Interviewer: What surface does the binder cover on this target, an SHSP domain-containing protein from Acidobacteriota?

Designer: A largely nonpolar patch formed by the target's N-terminal tail, the helix after it, a loop and a nearby strand, with arginines at the edge. All structures and outcomes here reflect a computer model's picture of the interface rather than laboratory measurement.

Interviewer: The target sequence is: MLSFPEAAELADEVRRLFDDLQQAHDAAPGGLHAPPIDVVEREEFVEVVLDLAGVSPEDVRVLFKNNTLVIAGCKWPAAGAVVGATAFHLVERSFGRFARAVRITATLDLSRARATMTEGELRVRLPRLNSGQEFVIPIEKVV

The starting minibinder is: PLIIEISVDGMTPEDLEEVYNEMLEIAEEYDDVRVYLHKAENMTPEQKLIYDELRILLFFIFGPNVKDN

Structure prediction before any mutation:
Amino acid sequence: MLSFPEAAELADEVRRLFDDLQQAHDAAPGGLHAPPIDVVEREEFVEVVLDLAGVSPEDVRVLFKNNTLVIAGCKWPAAGAVVGATAFHLVERSFGRFARAVRITATLDLSRARATMTEGELRVRLPRLNSGQEFVIPIEKVV
Amino acid sequence: PLIIEISVDGMTPEDLEEVYNEMLEIAEEYDDVRVYLHKAENMTPEQKLIYDELRILLFFIFGPNVKDN
């Protein structure tokens, strides 16, 4: 769990990300929701997977600060004006702003971090520093 | 489930730290907490800033269990 100073700093960053995304679109984003997330720690990396079906990669931001991975973005409704006789019978899909924050205390090599988005899944792979690597230290005979 | 309702009426920016820490303690003690953040009509600009900040802070703690009221 984050201390208040750390959380406030991250909240400010998230607000700025939302402002940037809103400027790129003509519509005000709604709500704030939390997509489903998996966090898996392995020997060589930590992997985080989010369900972001229907989200464009350009509308997602991934940042790491204070041992916390933050994923934030917007899911925009399909483009097109709805005029006249439209009836909505059931609406359960979440749209608008989303965020997740996950604390990761492992020592990470962020220079090798990768994020990919395929088939509606965002995968963030955070390699562990010096994970699984063996070094054989030679013994030198000095005369 | 533990139901918590929060209003920003009368809240100042200085109150955010105390509220955050209280909610963090609750989250550590209880497994099933639902938080309803009241969105008042005609909020002042200061109240809107407090509401937006608090909503994100609570979202870091409770995730999907934070709802607007």

How do they meet?

Designer: The binder's first helix lies against target M1, L2, F4 and A7. Its second helix sets I56, L57 and F60 against the target helix, and F59 against the loop and strand. Swaps are always in the binder, and each round is compared with the baseline, the best design so far.

Interviewer: We begin with A27I, I56V and G63P.

Designer: That combination ranks lower. On the second helix, the shorter valine keeps target A11 and V14 but no longer reaches R15. Proline stiffens the following loop, and binder P64 loses target A34. Position 27 has no lasting contact either way. Either loss could matter.

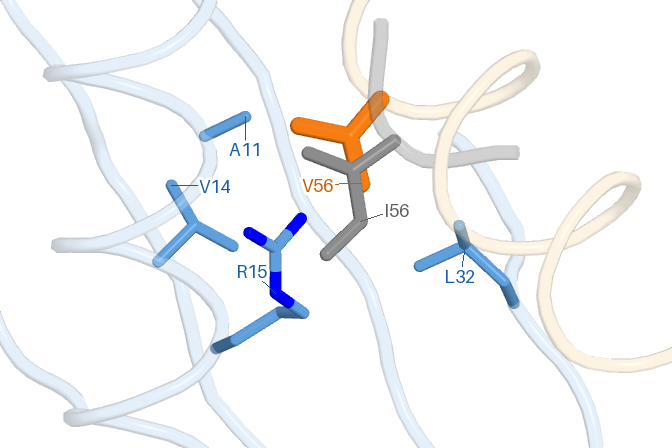
I56V beside target A11, V14, R15 and L32, with the old side chain gray, the new one orange and the target blue. The close-ups each come from a single predicted structure, whose polar contacts are dashed; some don't hold up in repeat predictions, and the text doesn't count them.

Interviewer: What about L57G, in the second helix?

Designer: Predicted affinity decreases sharply, and no reliable bound arrangement emerges. The leucine rests on target A7 and A11. Glycine removes that nonpolar cover and tends to loosen helices, so both packing and shape probably suffer.

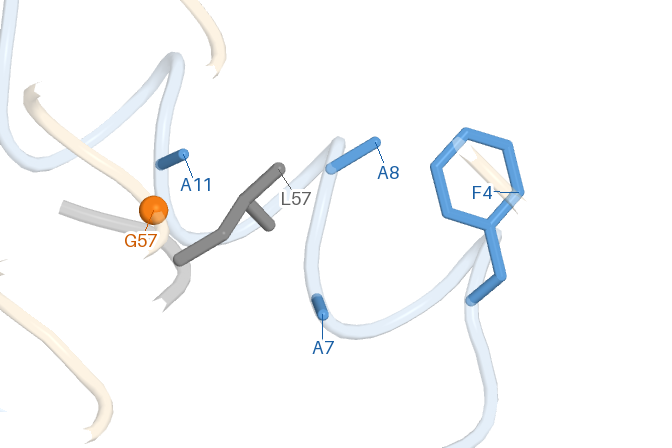
L57G with target F4, A7, A8 and A11.

Interviewer: And E17K, F59W and F60W?

Designer: They are expected to hurt badly. Binder K17 still meets target F4. W59 gives up target L32 and H33, while W60 hydrogen-bonds to the A7 backbone but loses A11, as does binder L57. Both tryptophans reach target R100. Their bulk may displace the helix, though no swap is isolated.

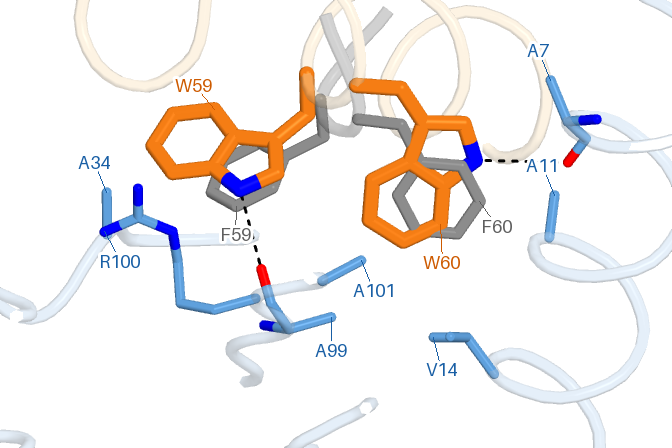
F60W and F59W with target A7, A11, V14, A34, A99, R100 and A101.

Interviewer: Next come I56T, F59Q and F60Q.

Designer: This variant is predicted to bind far worse, with no trustworthy placement on the target. The original side chains cover nonpolar residues including target L10, V14 and L32. Making them all polar at once probably removes too much hydrophobic burial, but that says little about each position separately.

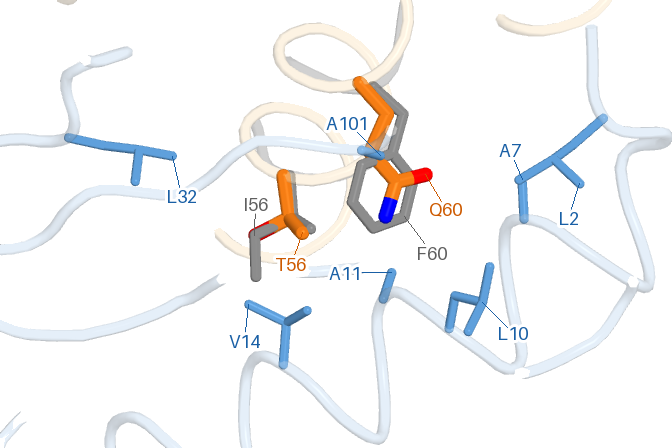
F60Q and I56T, overlaid on the earlier design's pose, with target L2, A7, L10, A11, V14, L32 and A101.

Interviewer: How does E53S fare, on the same helix?

Designer: It is predicted to improve binding and becomes the baseline. Glutamate only grazes target A8 and A11; serine grazes A11 and R15, and binder L49 now leans on R15. A small, neutral side chain may let the helices settle together more easily.

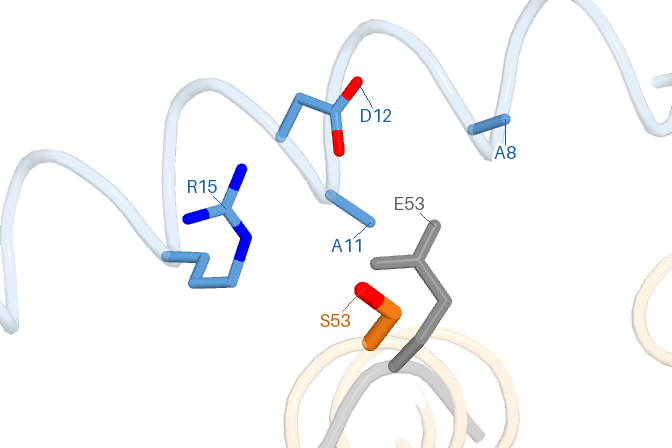
E53S with target A8, A11, D12 and R15.

Interviewer: Now F60L, I61Q and D68E.

Designer: Together they rank lower. L60 meets the target helix at L10, A11 and V14 but loses A7 and A101. Q61 trades packing on target M1 for a hydrogen bond to the L2 backbone, and E68 finds no stable partner. Binder D52 and S53 gain polar links to target R97 and R15, apparently too little compensation, while L49 slips off R15.

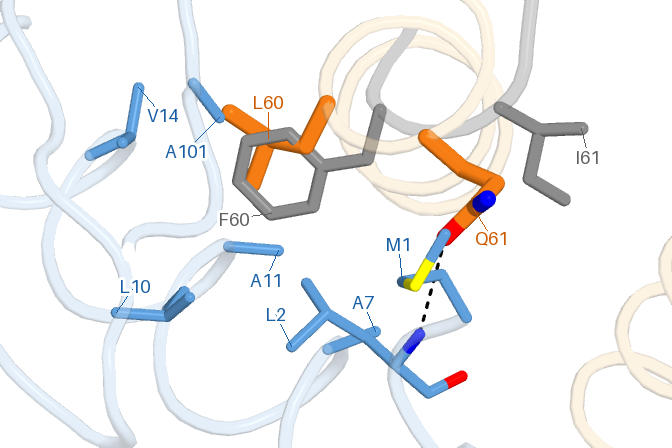
F60L and I61Q with target M1, L2, A7, L10, A11, V14 and A101.

Interviewer: What does D68E do alone?

Designer: It is expected to hurt. On the binder's third strand, aspartate has no persistent contact, whereas the longer glutamate brushes target G31 and L32. Binder F59 loses target A99, so the extra length may disturb packing nearby.

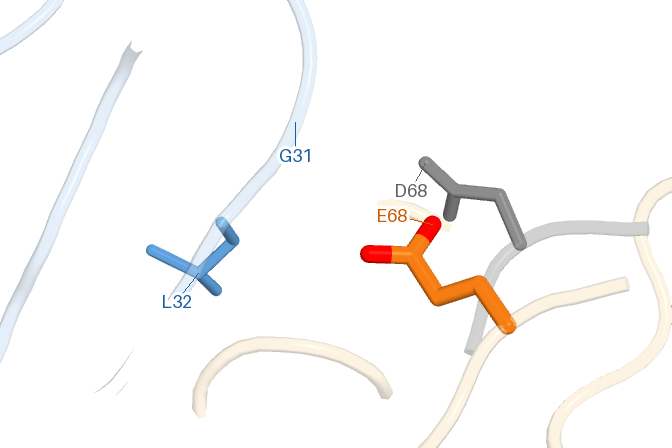
D68E with target G31 and L32.

Interviewer: And I61Q alone?

Designer: Predicted affinity decreases. Both side chains sit against target M1 from the end of the second helix, so the contacts don't explain it. Isoleucine may simply suit a greasy methionine better than an amide does.

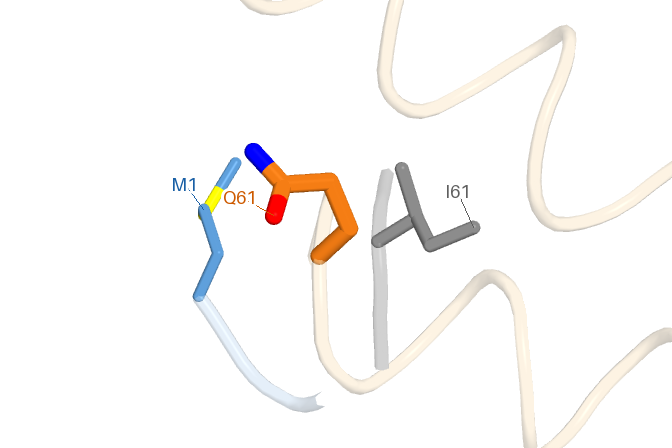
I61Q with target M1.

Interviewer: What happens with I56L?

Designer: It ranks about level, so isoleucine stays. Leucine keeps target A11, V14 and R15 but misses F18, which isoleucine reaches in this baseline, and binder L57 loses A11. The site seems to tolerate a differently branched hydrocarbon of equal size.

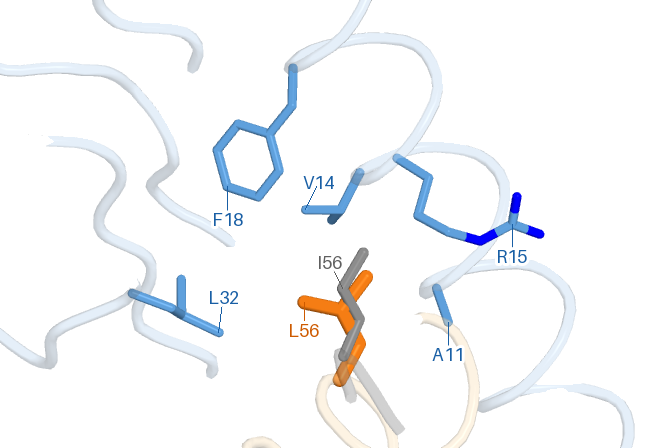
I56L with target A11, V14, R15, F18 and L32.

Interviewer: Take D52E, F60L and D68E together.

Designer: They are predicted to impair binding severely. E52 moves from target R15 to a salt bridge with R97, and E68 holds no contact. L60 only skims target A7, L10, A11 and A101, where phenylalanine nestles, and binder I56 loses F18. An underfilled pocket is a plausible cause, though D68E is also unfavorable alone.

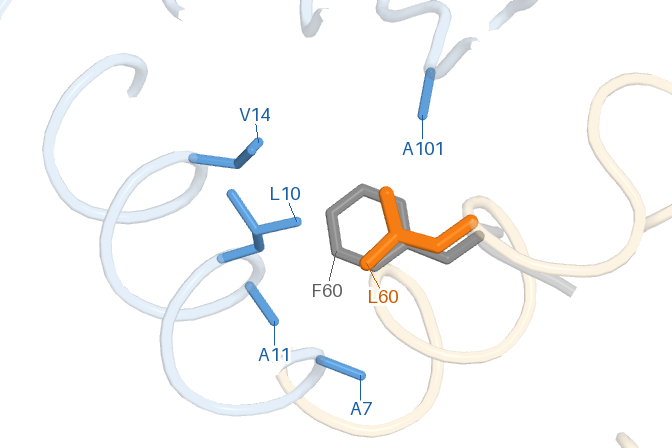
F60L with target A7, L10, A11, V14 and A101.

Interviewer: What about F60M by itself?

Designer: The design ranks far lower. Methionine keeps target A7, L10 and A11 but loses A101, and binder I56 again loses F18. Being nonpolar appears insufficient here: a rigid phenyl ring probably spans the gap between the target's helix and strand better than a flexible chain.

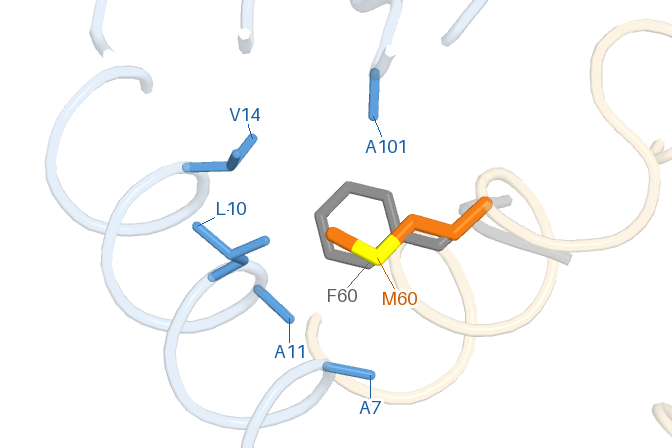
F60M with target A7, L10, A11, V14 and A101.

Interviewer: Then E25K, R34L and S53E.

Designer: This set is predicted to bind worse. Binder positions 25 and 34 stay clear of the target. The restored glutamate forms a salt bridge with target R15 but sits near the like-charged D12, and binder L49 loses R15. That fits the earlier preference for serine, although the other swaps could affect the fold.

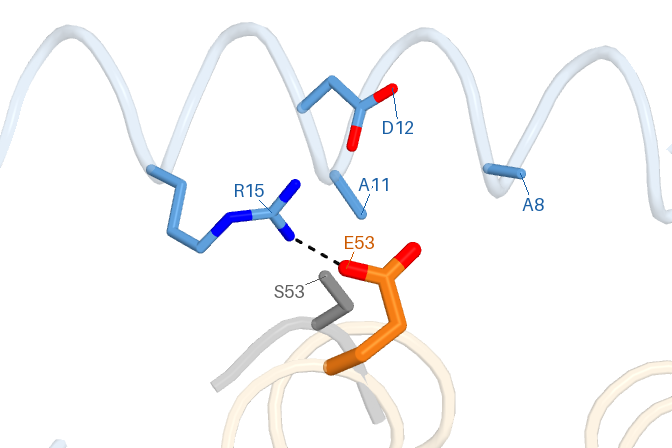
S53E with target A8, A11, D12 and R15.

Interviewer: How about L24V, L49D and F59I?

Designer: Predicted affinity increases, and all three carry forward. V24, on the first helix, still covers target M1. D49 replaces simple packing on target R15 with a salt bridge and a backbone hydrogen bond, and binder S53 hydrogen-bonds to R15 too. I59 retains only target L32, and binder I56 loses F18. The polar network may outweigh that lost packing.

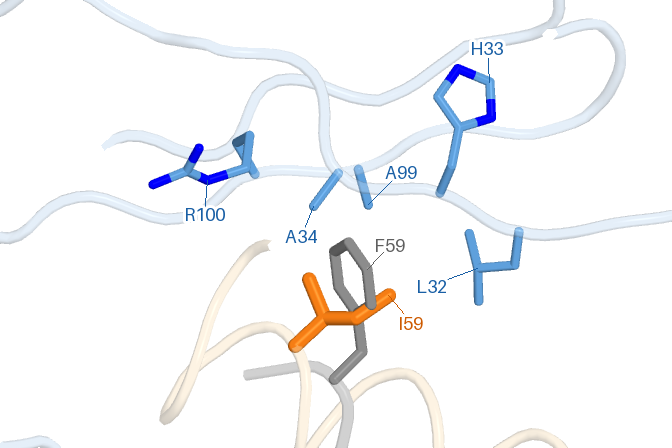
F59I with target L32, H33, A34, A99 and R100.

Interviewer: And I26L, D49Q and R55K?

Designer: Predicted affinity is essentially unchanged, and the baseline stands. Position 26 remains off the interface. K55, like the arginine, lies against target L32 and hydrogen-bonds to its backbone. Q49 still touches target R15 without the salt bridge, while binder D52 gains one with R97, perhaps balancing the loss.

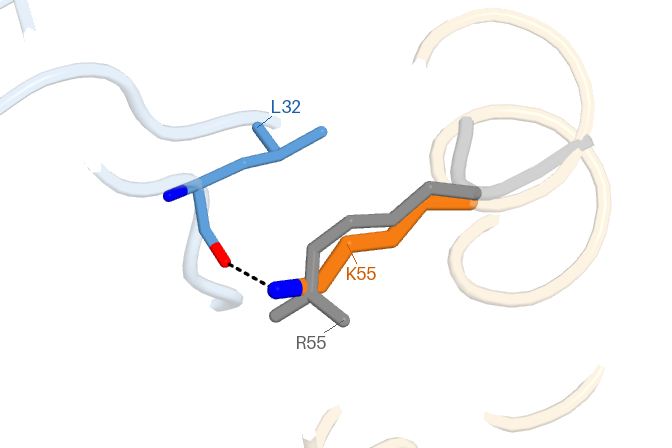
R55K with target L32.

Interviewer: What of D52E, R55A and I59Q?

Designer: They are expected to help, giving a new baseline. Where D52 makes only glancing contact, E52 forms a salt bridge with target R15, despite nearby D19. A55 keeps target L32 but drops the hydrogen bond, and Q59 leaves L32 to hydrogen-bond with the A99 backbone, a natural partner for an amide at a strand edge.

Binder I56, F60 and D68 gain target F18, A99 and G31 respectively, while D49 loses its backbone bond and P64 loses A34. The credit can't be divided, but E52 and Q59 both appear in earlier, lower-ranking combinations, so context evidently matters.

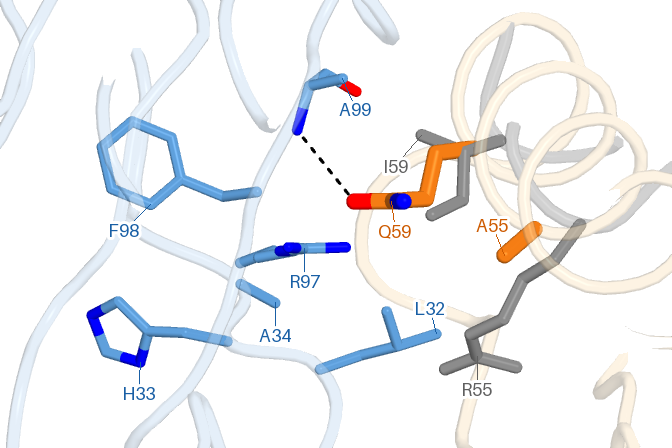
I59Q and R55A with target L32, H33, A34, R97, F98 and A99.

Interviewer: Consider A27R, Q59R and G63S.

Designer: They are predicted to impair binding, despite new contacts. R59 bonds to the backbones of target L32 and A99, S63 meets A101, and binder P64 reaches V39 and R103. R27, like alanine, just brushes target M1. However, binder F60 loses A99 and D49 packs less against R15, so the binder may shift into a poorer fit.

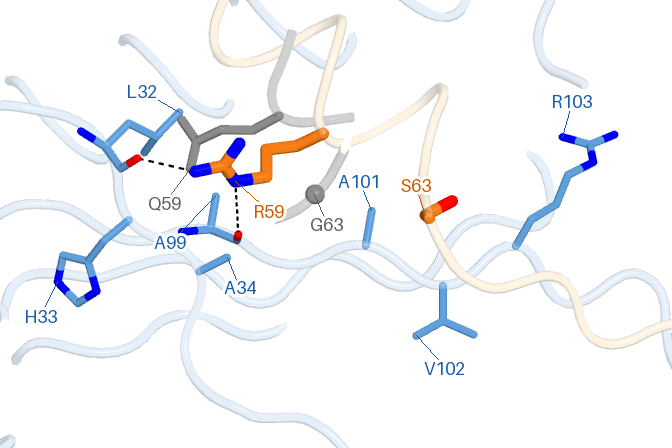
Q59R and G63S with target L32, H33, A34, A99, A101, V102 and R103.

Interviewer: What about Y20F, A27R and I61Q?

Designer: That design ranks lower. On the first helix, F20 keeps target F4 and A7 and adds S3, but lacks the hydroxyl to bond with the L2 backbone. R27 and Q61 lose light contact with target M1. Binder E52 loses its salt bridge to R15, while D68 gains one with R97. Since I61Q is unfavorable alone on an earlier baseline, the hydroxyl's value remains uncertain.

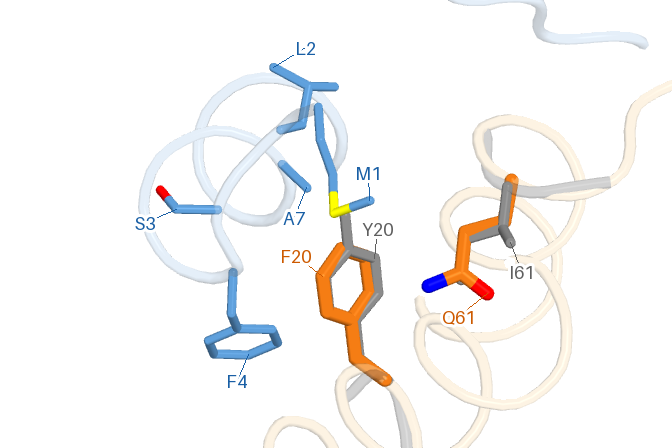
Y20F and I61Q with target M1, L2, S3, F4 and A7.

Interviewer: And A27V, D49N and V66D?

Designer: Predicted affinity decreases steeply. N49 hydrogen-bonds to target R15 in place of the salt bridge, and position 27 still grazes M1. D66 loses valine's faint contact with target L32, and binder D68 lets go of G31 and L32. Neutral Q49 is tolerated in an earlier combination, so I suspect the new charge unsettles the binder's third strand.

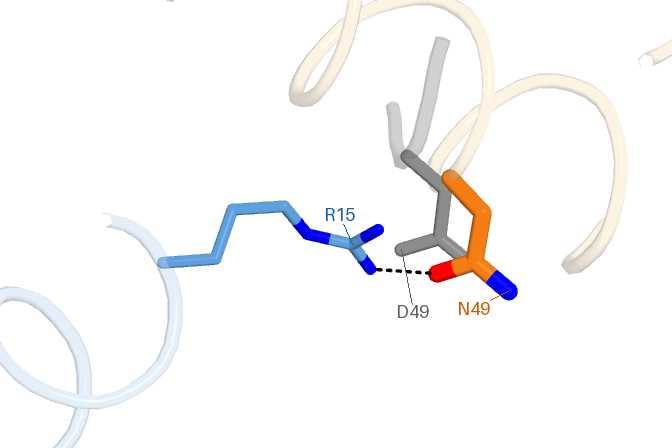
D49N with target R15.

Interviewer: How do L16W, A27L and I61V fare?

Designer: They are expected to hurt greatly. W16 keeps target F4 and adds A8, L27 skims M1 as alanine does, and V61 sits more firmly on M1. These contacts don't account for the drop; larger side chains may crowd the first helix.

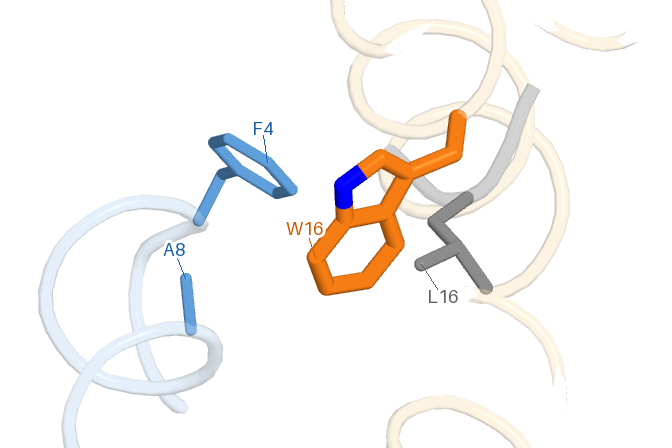
L16W with target F4 and A8.

Interviewer: Which design ranks highest overall?

Designer: The one carrying L24V, L49D, D52E, E53S, R55A and F59Q. It is predicted to bind far better than the start, with a confidently modelled interface.

Its sequence is: PLIIEISVDGMTPEDLEEVYNEMVEIAEEYDDVRVYLHKAENMTPEQKDIYESLAILLQFIFGPNVKDN

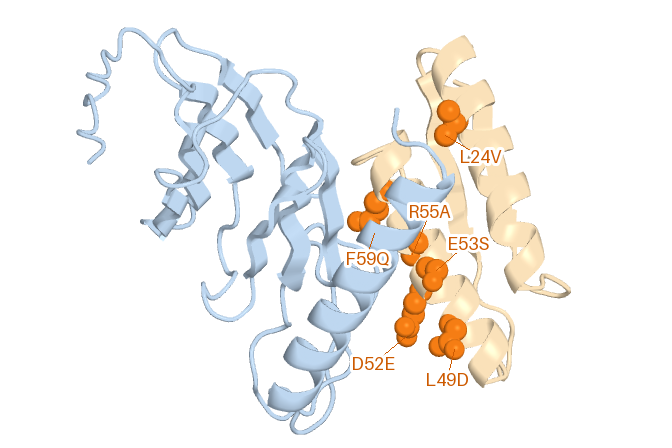
The final complex, with the target pale blue, the binder pale orange and side chains that differ from the start as orange spheres.

Interviewer: So what does this target want from a binder?

Designer: The predictions favor a nonpolar center with a polar rim. The binder's center needs phenylalanine at 60 between the target's helix and strand, leucine at 57 over A7 and A11, and isoleucine or leucine at 56 over V14. Binder L16, Y20, V24 and I61 cover the target's N-terminal end, and D68 meets its loop.

At the rim, they favor a small, neutral serine at 53. On evidence from combined swaps, they also favor acids at 49 and 52 facing target R15, alanine at 55, and glutamine at 59 for the A99 backbone.

They disfavor glycine at 57, methionine at 60, glutamine at 61, and glutamate at 53 or 68. Combinations that put leucine, tryptophan or glutamine at 60, or enlarge A27, also rank lower. Extra contacts alone are a poor guide, especially when packing around binder F60 loosens.